Q: What chemical problem does this site on a Bradyrhizobium transporter pose for an antibody?

A: A helix and nearby strands mix greasy side chains with charges and polar backbone. A binder has to cover the greasy surface without leaving polar groups buried and unpaired. All structures and binding effects here come from evaluating computer-modelled interfaces, not from measurement.

Q: The target is: MPDSVYKVIELVGTSSDSWEKAAANAVEQAAKSLRDLRVAEVIKLDMQLDENGKVEAYRAKLNVSFKFEGS

The starting Fv is: VH: EVQLVQSGAEVKKPGASVKVSCKASGYTFTDHFMHWVRQAPGQGLEWIGYILPKVRLMTYARKFQGRVTMTADTSTSTVYMELSSLRSEDTAVYYCARFTDSRMGALFYWGQGTLVTVSS VL: DVQVTQSPSSLSASVGDRVTITCRSSQSINYSNGINYLSWYLHKPGKAPQLLIYEISKRASGVPDRFSGSGSGTDFTLTISSLQPEDFATYYCQQTQNFRLTFGQGTKVEIK

The predicted pose of the binder on its target:
Amino acid sequence: MPDSVYKVIELVGTSSDSWEKAAANAVEQAAKSLRDLRVAEVIKLDMQLDENGKVEAYRAKLNVSFKFEGS
Amino acid sequence: EVQLVQSGAEVKKPGASVKVSCKASGYTFTDHFMHWVRQAPGQGLEWIGYILPKVRLMTYARKFQGRVTMTADTSTSTVYMELSSLRSEDTAVYYCARFTDSRMGALFYWGQGTLVTVSS
Amino acid sequence: DVQVTQSPSSLSASVGDRVTITCRSSQSINYSNGINYLSWYLHKPGKAPQLLIYEISKRASGVPDRFSGSGSGTDFTLTISSLQPEDFATYYCQQTQNFRLTFGQGTKVEIK
């Protein structure tokens, strides 16, 4: 079996609803433009607040890996 | 109502692998992380990792990295946890569990547990 | 990773006693909205763990009010105001950071 190269990119997903949805949004968007998405991992969760201190968005920072093949 | 039903007890020899299933019902399966936790005899609770069934998003505790694989089958609403290269200290009850929502940050729903015994 | 340490490891008590268990987190984990996801669980042999307390001090649905949680920063406490026969169990605190969970080593509460 030949060895493989993987590329890892960082993405931040957001959602007004939850961190699960924020993470899912990021992976789903990456899958639209990247082939053979292999693994995604949550690196950090945080939140964006509005002027009143209420949660405006949940944010999930991910490492997303996919198999890198030459052209 | 949320239910998590796990596969039955397993007896394995050292060096083998085990695959425990967790069938979910009563909620939108793909929208929630599924966590796995174990307890060996005489030990405390130990977090193994999680998977988000909607996408290929999983995180494993450092101790289990390289030996654990989690997968999901959305057509059957089932999550699987596979542990390889089994040792006697992997003898434990294994639980699937999830948050009620991510803002709670705590495991409210639990499966009934699956005893995995590793012995010669 | 955050680490969580409980004390004591075990204790003996009688029905009606006030029981206090402490939990120490290696670092303070507060989100920007001020929430800390420190939780407490009860676990009996042969049963799944049961969530008692989440977000330091909120009781989970169905949990009696004799259970209370408190604390801030890195120091947290579970209190059982009047121990009942069904409360003899092992108790765990648990911290959450970026969906990674860390359990304390447990505190076994035994009948005296």
């Amino acid at each position: 079996m030949p060895d493989s190269v993987y590329k890892v990119i960082e993405l931040v997903g957001t959602s007004s609803d939850s961190w699960e949805k924020a993470a899912a949004n990021a992976v789903e968007q990456a899958a639209k433009s990247l082939r053979d998405l292999r693994v995604a991992e949550v690196i950090k969760l945080d939140m964006q607040l509005d002027e009143n201190g209420k949660v405006e968005a949940y944010r999930a920072k991910l490492n997303v890996s996919f198999k890198f093949e030459g052209s | 109502e949320v239910q998590l039903v796990q596969s039955g007890a397993e007896v394995k020899k050292p060096g083998a692998s085990v695959k425990v299933s967790c069938k979910a019902s009563g909620y939108t399966f793909t929208d929630h992380f599924m966590h796995w936790v174990r307890q060996a005899p005489g030990q405390g609770l130990e977090w193994i990792g999680y998977i988000l069934p909607k996408v290929r998003l999983m995180t494993y505790a450092r101790k289990f990295q390289g030996r654990v694989t989690m997968t999901a089958d959305t057509s059957t609403s089932t999550v699987y946890m596979e542990l390889s290269s089994l040792r006697s200290e992997d003898t434990a009850v294994y639980y699937c569990a999830r948050f009620t929502d991510s803002r709670m940050g705590a495991l409210f729903y639990w499966g009934q547990g699956t005893l995995v015994t590793v012995s010669s | 990773d955050v680490q969580v340490t409980q004390s004591p490891s075990s204790l003996s008590a009688s029905v009606g006693d006030r029981v206090t268990i402490t939990c120490r987190s290696s670092q303070s984990i507060n989100y920007s909205n001020g929430i800390n996801y420190l939780s407490w669980y009860l676990h009996k042999p042969g049963k799944a763990p049961q969530l008692l307390i989440y977000e330091i001090s909120k009781r989970a649905s169905g949990v009696p009010d004799r259970f209370s949680g408190s604390g801030s920063g890195t120091d947290f406490t579970l209190t059982i105001s009047s121990l009942q026969p069904e409360d003899f169990a092992t108790y765990y605190c648990q911290q959450t950071q970026n969906f990674r969970l860390t359990f304390g080593q447990g505190t076994k509460v035994e009948i005296k």

Numbering is sequential along each chain. HC and LC mark the antibody's heavy and light chains, and unprefixed residues are the target's. Is the step LC S32P with LC I56T enhancing, neutral or detrimental?

A: Enhancing, by prediction, so it becomes the incumbent, the design that further steps build on. LC P32, in CDR-L1, trades serine's hydrogen bond to the M47 backbone for packing against M47 and L49, which plausibly suit its nonpolar ring. LC 56 has no stable contact either way. Elsewhere, HC H32 and HC F33 gain hydrogen bonds with E20 and HC L57 reaches V27, while LC N98 loses its bond to the I43 backbone. Neither replacement earns the credit alone.

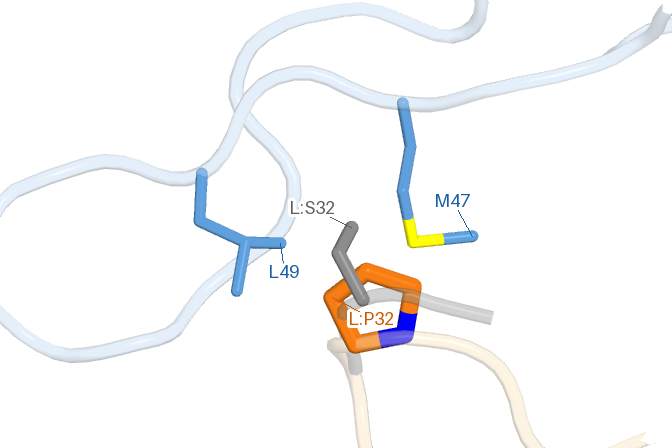
LC S32P beside M47 and L49, with the old side chain gray, the new one orange and target residues blue. Each close-up shows one of several predicted models, with close polar atoms joined by dashes; only those that persist from model to model count as bonds in the text.

Q: Is HC R103A with HC G105L and LC N98A worth synthesizing for tighter binding?

A: Likely so: predicted binding improves, and all three join the incumbent. In CDR-H3, HC L105 rests against W19 and L45, where glycine had no lasting contact; HC 103 has none before or after. In CDR-L3, LC A98 exchanges K44 packing and a hydrogen bond to the L45 backbone for contact with V42 and I43. Added hydrophobic burial may explain the joint gain.

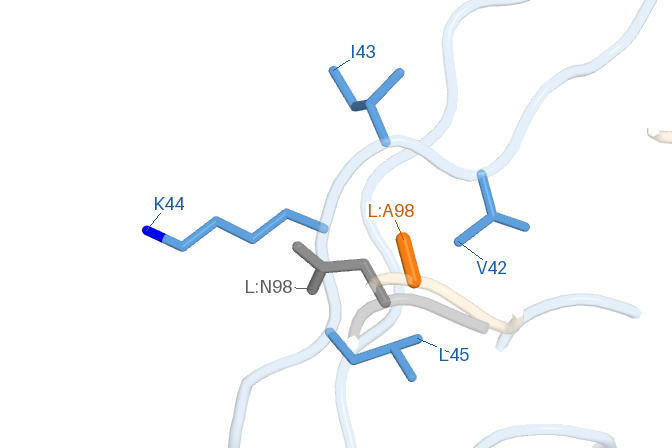
LC N98A beside V42, I43, K44 and L45.

Q: With HC M104P, HC F108A and LC P32S, does the binder become less sticky?

A: Yes, far less in the prediction, so the incumbent stays. No reliable pose emerges. The step removes the methionine touching S18 and Y58 and the proline touching M47 and L49, and the new proline may distort CDR-H3. HC F108 has no regular target contact to lose.

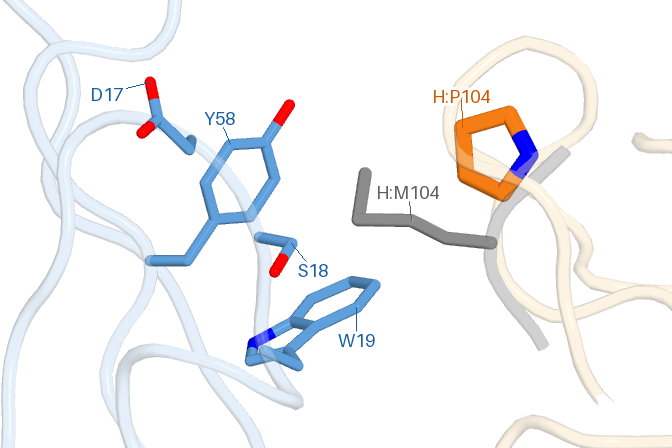
HC M104P laid onto the incumbent's pose, near S18, W19 and Y58.

Q: How would you classify HC F33Y with HC F99W and LC A98L?

A: Strongly detrimental to predicted affinity, with no dependable placement. In the incumbent, both phenylalanines lie against E20, HC F33 also meets A23, and LC A98 sits against V42 and I43. All three side chains grow, so crowding is a possible cause.

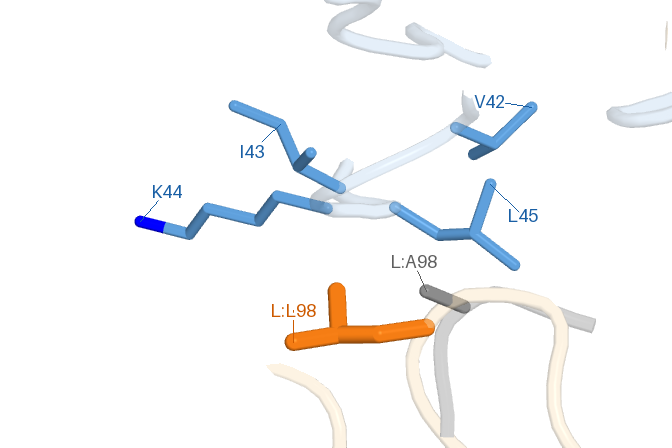
LC A98L laid onto the incumbent's pose, near V42, I43, K44 and L45.

Q: Is HC F33Y with HC T59N worth making?

A: No, it is predicted to bind far worse, and its pose is uncertain. HC F33, in CDR-H1, packs against E20 and A23, where an added hydroxyl might fit poorly. HC T59 only grazes E41, but its replacement could also contribute.

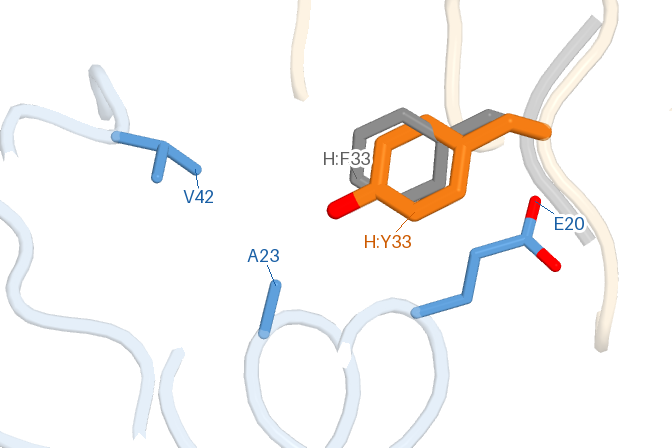
HC F33Y laid onto the incumbent's pose, near E20, A23 and V42.

Q: Do LC N36S and LC Q97E make it less sticky?

A: No, it is predicted to be stickier, and both enter the incumbent. Neither position touches the target consistently, before or after. HC V55 gains contact with E28, while HC R56 loses a backbone hydrogen bond with A40 and HC L57 leaves E41. These contacts do not explain the gain.

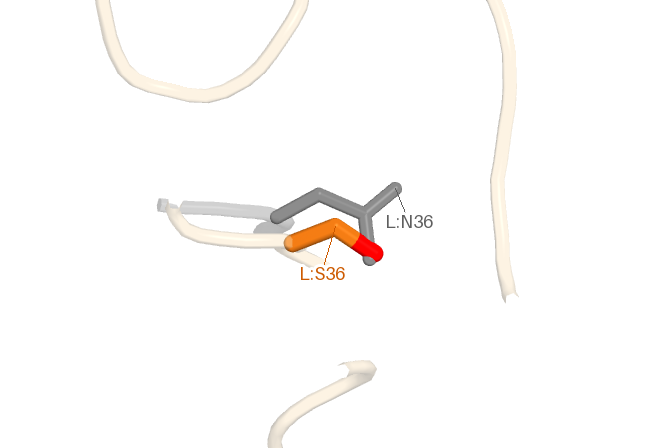
LC N36S, with no target residue close enough to draw.

Q: Are LC Y31N, LC A98R and LC F99M together enhancing, neutral or detrimental?

A: Strongly detrimental, as modelled. LC N31 keeps M47 but loses W19, and LC M99 keeps V42 and L45 but loses W19 and E20. LC R98 gains a hydrogen bond to the I43 backbone while leaving V42, and LC P32 loses L49. Taking aromatic rings away from W19 probably costs more than the new bond repays.

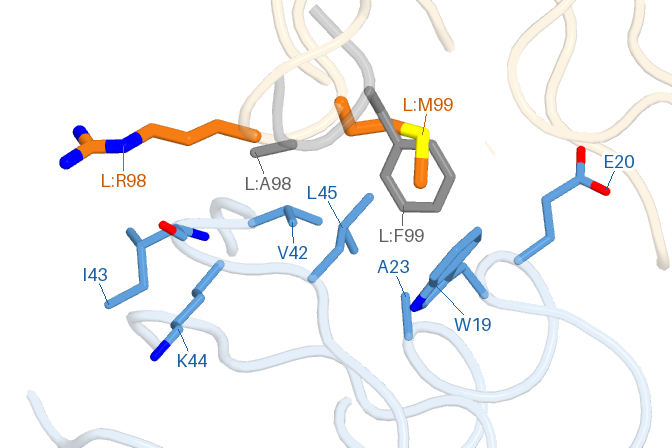
LC F99M and LC A98R near W19, E20, V42, I43 and L45.

Q: Would LC Y37Q with LC F99S merit synthesis?

A: No, expected binding is far worse, and the model cannot place it with confidence. Both original rings lean on W19, and LC F99 also covers E20, V42 and L45. Smaller polar groups presumably cannot replace that surface.

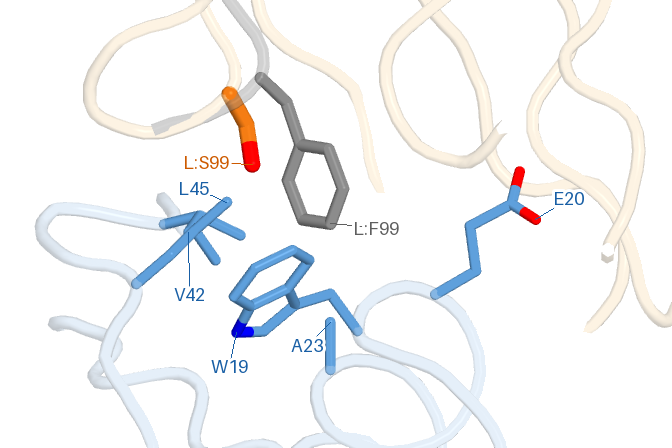
LC F99S laid onto the incumbent's pose, near W19, E20, V42 and L45.

Q: Does stickiness fall with HC L105W and LC F99L?

A: Yes, sharply, by prediction. HC W105 meets W19 and L45 as leucine did, but LC L99 retains only V42 and L45, and LC N33 loses V55. An aromatic ring added at HC 105 apparently does not make up for one removed at LC 99.

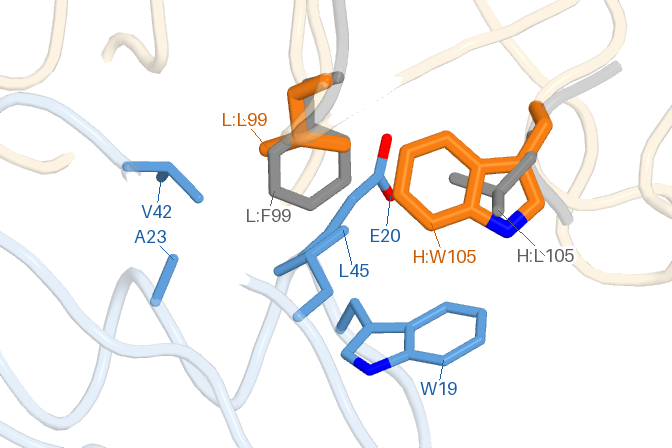
LC F99L and HC L105W near W19, E20, V42 and L45.

Q: What is the effect of HC H32V, HC L57K and LC Y37N on affinity?

A: Very detrimental in the computation, which yields no trustworthy pose. The step removes histidine's hydrogen bond to E20 and tyrosine's packing against W19. It also puts a charge where HC L57, in CDR-H2, meets nonpolar V27, A40 and V42, probably a costly place to shed water.

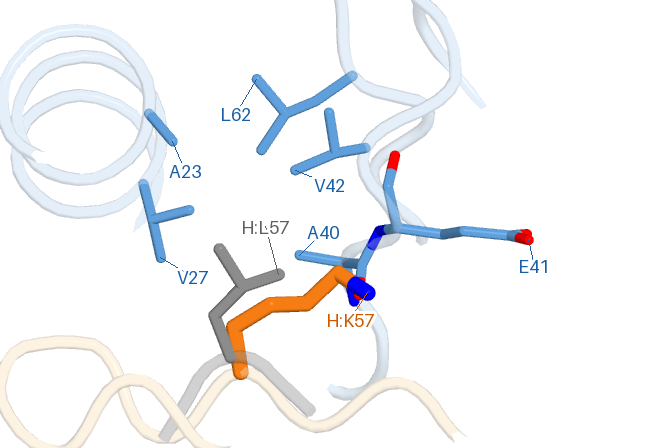
HC L57K laid onto the incumbent's pose, near V27, A40 and V42.

Q: For tighter binding, should I make HC K54H with HC M104W?

A: No, predicted binding is far weaker. The pose shifts, and neither new residue holds a contact. Lysine's salt bridge to E28 disappears, as does methionine's packing against S18, W19 and Y58. Mostly neutral histidine and bulky tryptophan could each be responsible.

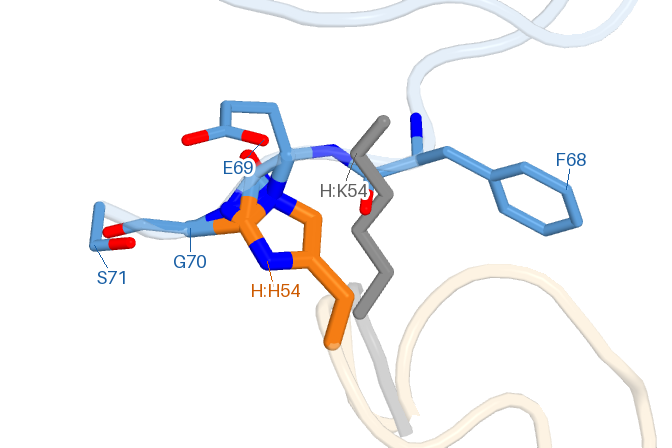
HC K54H with the old binder laid onto the new pose, near F68, E69, G70 and S71.

Q: Is the binder less sticky with HC F33L and HC L57D?

A: Yes, much less by prediction, with no convincing pose. The ring against E20 is gone, and aspartate would offer a charge to V27, A40 and V42. Both charges at HC 57 fare badly, suggesting a nonpolar preference, though neither is tested alone.

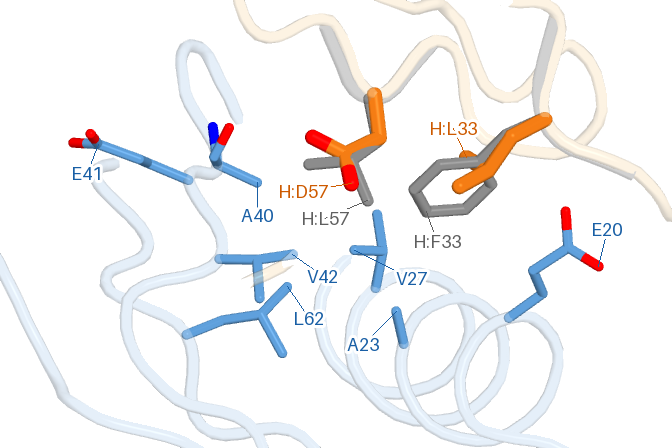
HC L57D and HC F33L laid onto the incumbent's pose, near E20, V27, A40 and V42.

Q: How do you classify LC A98V with LC F99S?

A: Strongly detrimental to modelled affinity. LC V98 keeps I43 but loses V42, LC S99 loses W19 and E20, and HC L105 comes off L45. The hydrophobic cover appears to thin.

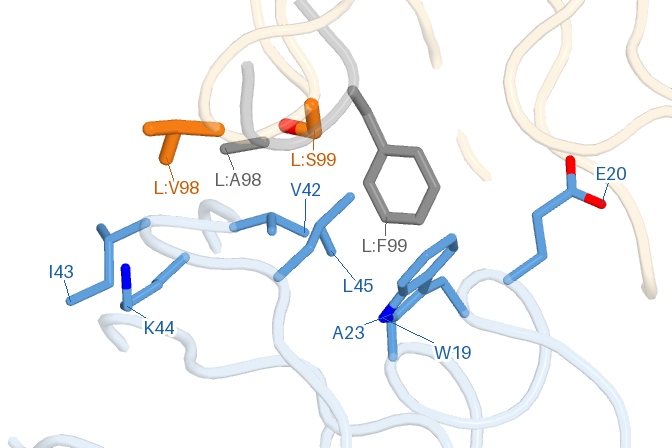
LC F99S and LC A98V near W19, E20, V42, I43 and L45.

Q: Is HC K54R with LC F99Y worth synthesizing?

A: No, it is predicted to bind worse. Arginine preserves the E28 salt bridge. Tyrosine keeps W19, V42 and L45, and trades packing against E20 for a hydrogen bond to its backbone. Burying the hydroxyl may carry a cost, but such similar contacts leave the cause unclear.

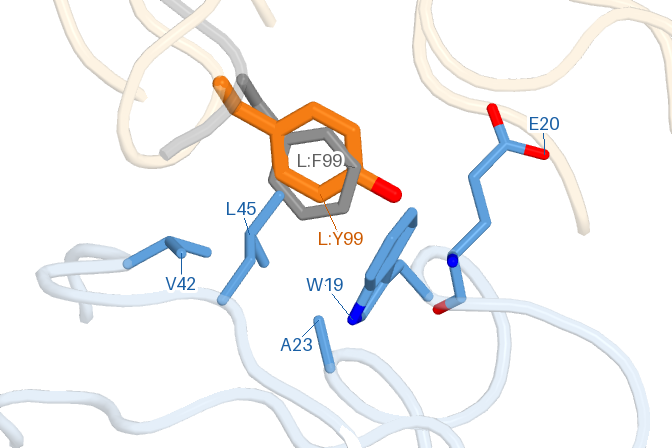
LC F99Y near W19, E20, V42 and L45.

Q: With HC F99Y and LC A98G, does it become less sticky?

A: Yes, far less, as computed. HC Y99 still lies against E20, while LC G98 gives up V42 and I43 and merely brushes L45. The missing methyl, a looser loop or the added hydroxyl could be responsible.

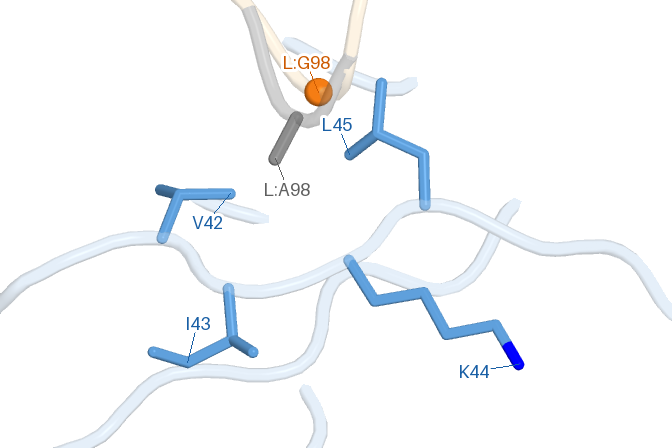
LC A98G near V42, I43, K44 and L45.

Q: Which design is best overall?

A: The incumbent carrying HC R103A, HC G105L, LC S32P, LC N36S, LC I56T, LC Q97E and LC N98A. It is predicted to bind far better than the start, with a confidently modelled interface.

Its sequence is: VH: EVQLVQSGAEVKKPGASVKVSCKASGYTFTDHFMHWVRQAPGQGLEWIGYILPKVRLMTYARKFQGRVTMTADTSTSTVYMELSSLRSEDTAVYYCARFTDSAMLALFYWGQGTLVTVSS VL: DVQVTQSPSSLSASVGDRVTITCRSSQSINYPNGISYLSWYLHKPGKAPQLLIYETSKRASGVPDRFSGSGSGTDFTLTISSLQPEDFATYYCQQTEAFRLTFGQGTKVEIK

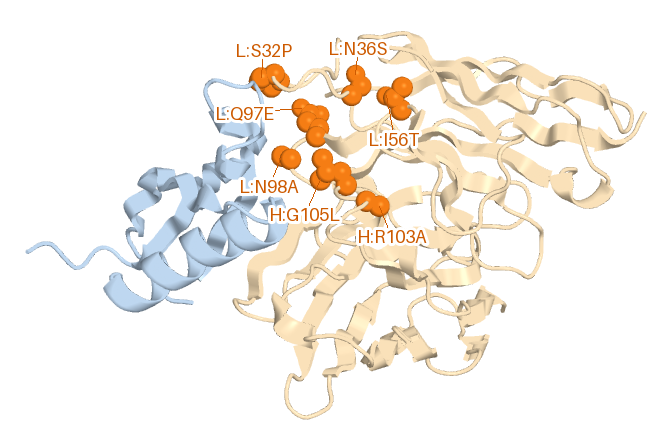
The whole final complex, with the target pale blue, the binder pale orange and side chains that differ from the start as orange spheres.

Q: What does this target want from a binder?

A: The predictions favor hydrophobic cover around W19 and L45: phenylalanine at LC 99, leucine at HC 105, methionine at HC 104 and tyrosines at LC 31 and LC 37. They also favor proline at LC 32 against M47 and L49, compact alanine at LC 98 against V42 and I43, and leucine at HC 57 against V27, A40 and V42. Among the acids, E20 takes a hydrogen bond from HC H32 and packing from HC F33 and HC F99, while E28 pairs with HC K54 and E41 with LC R100.

They disfavor stripping rings from around W19, charging HC 57, enlarging the phenylalanines beside E20, and making LC A98 larger or smaller. Every step combines replacements, so each single-position preference remains an inference.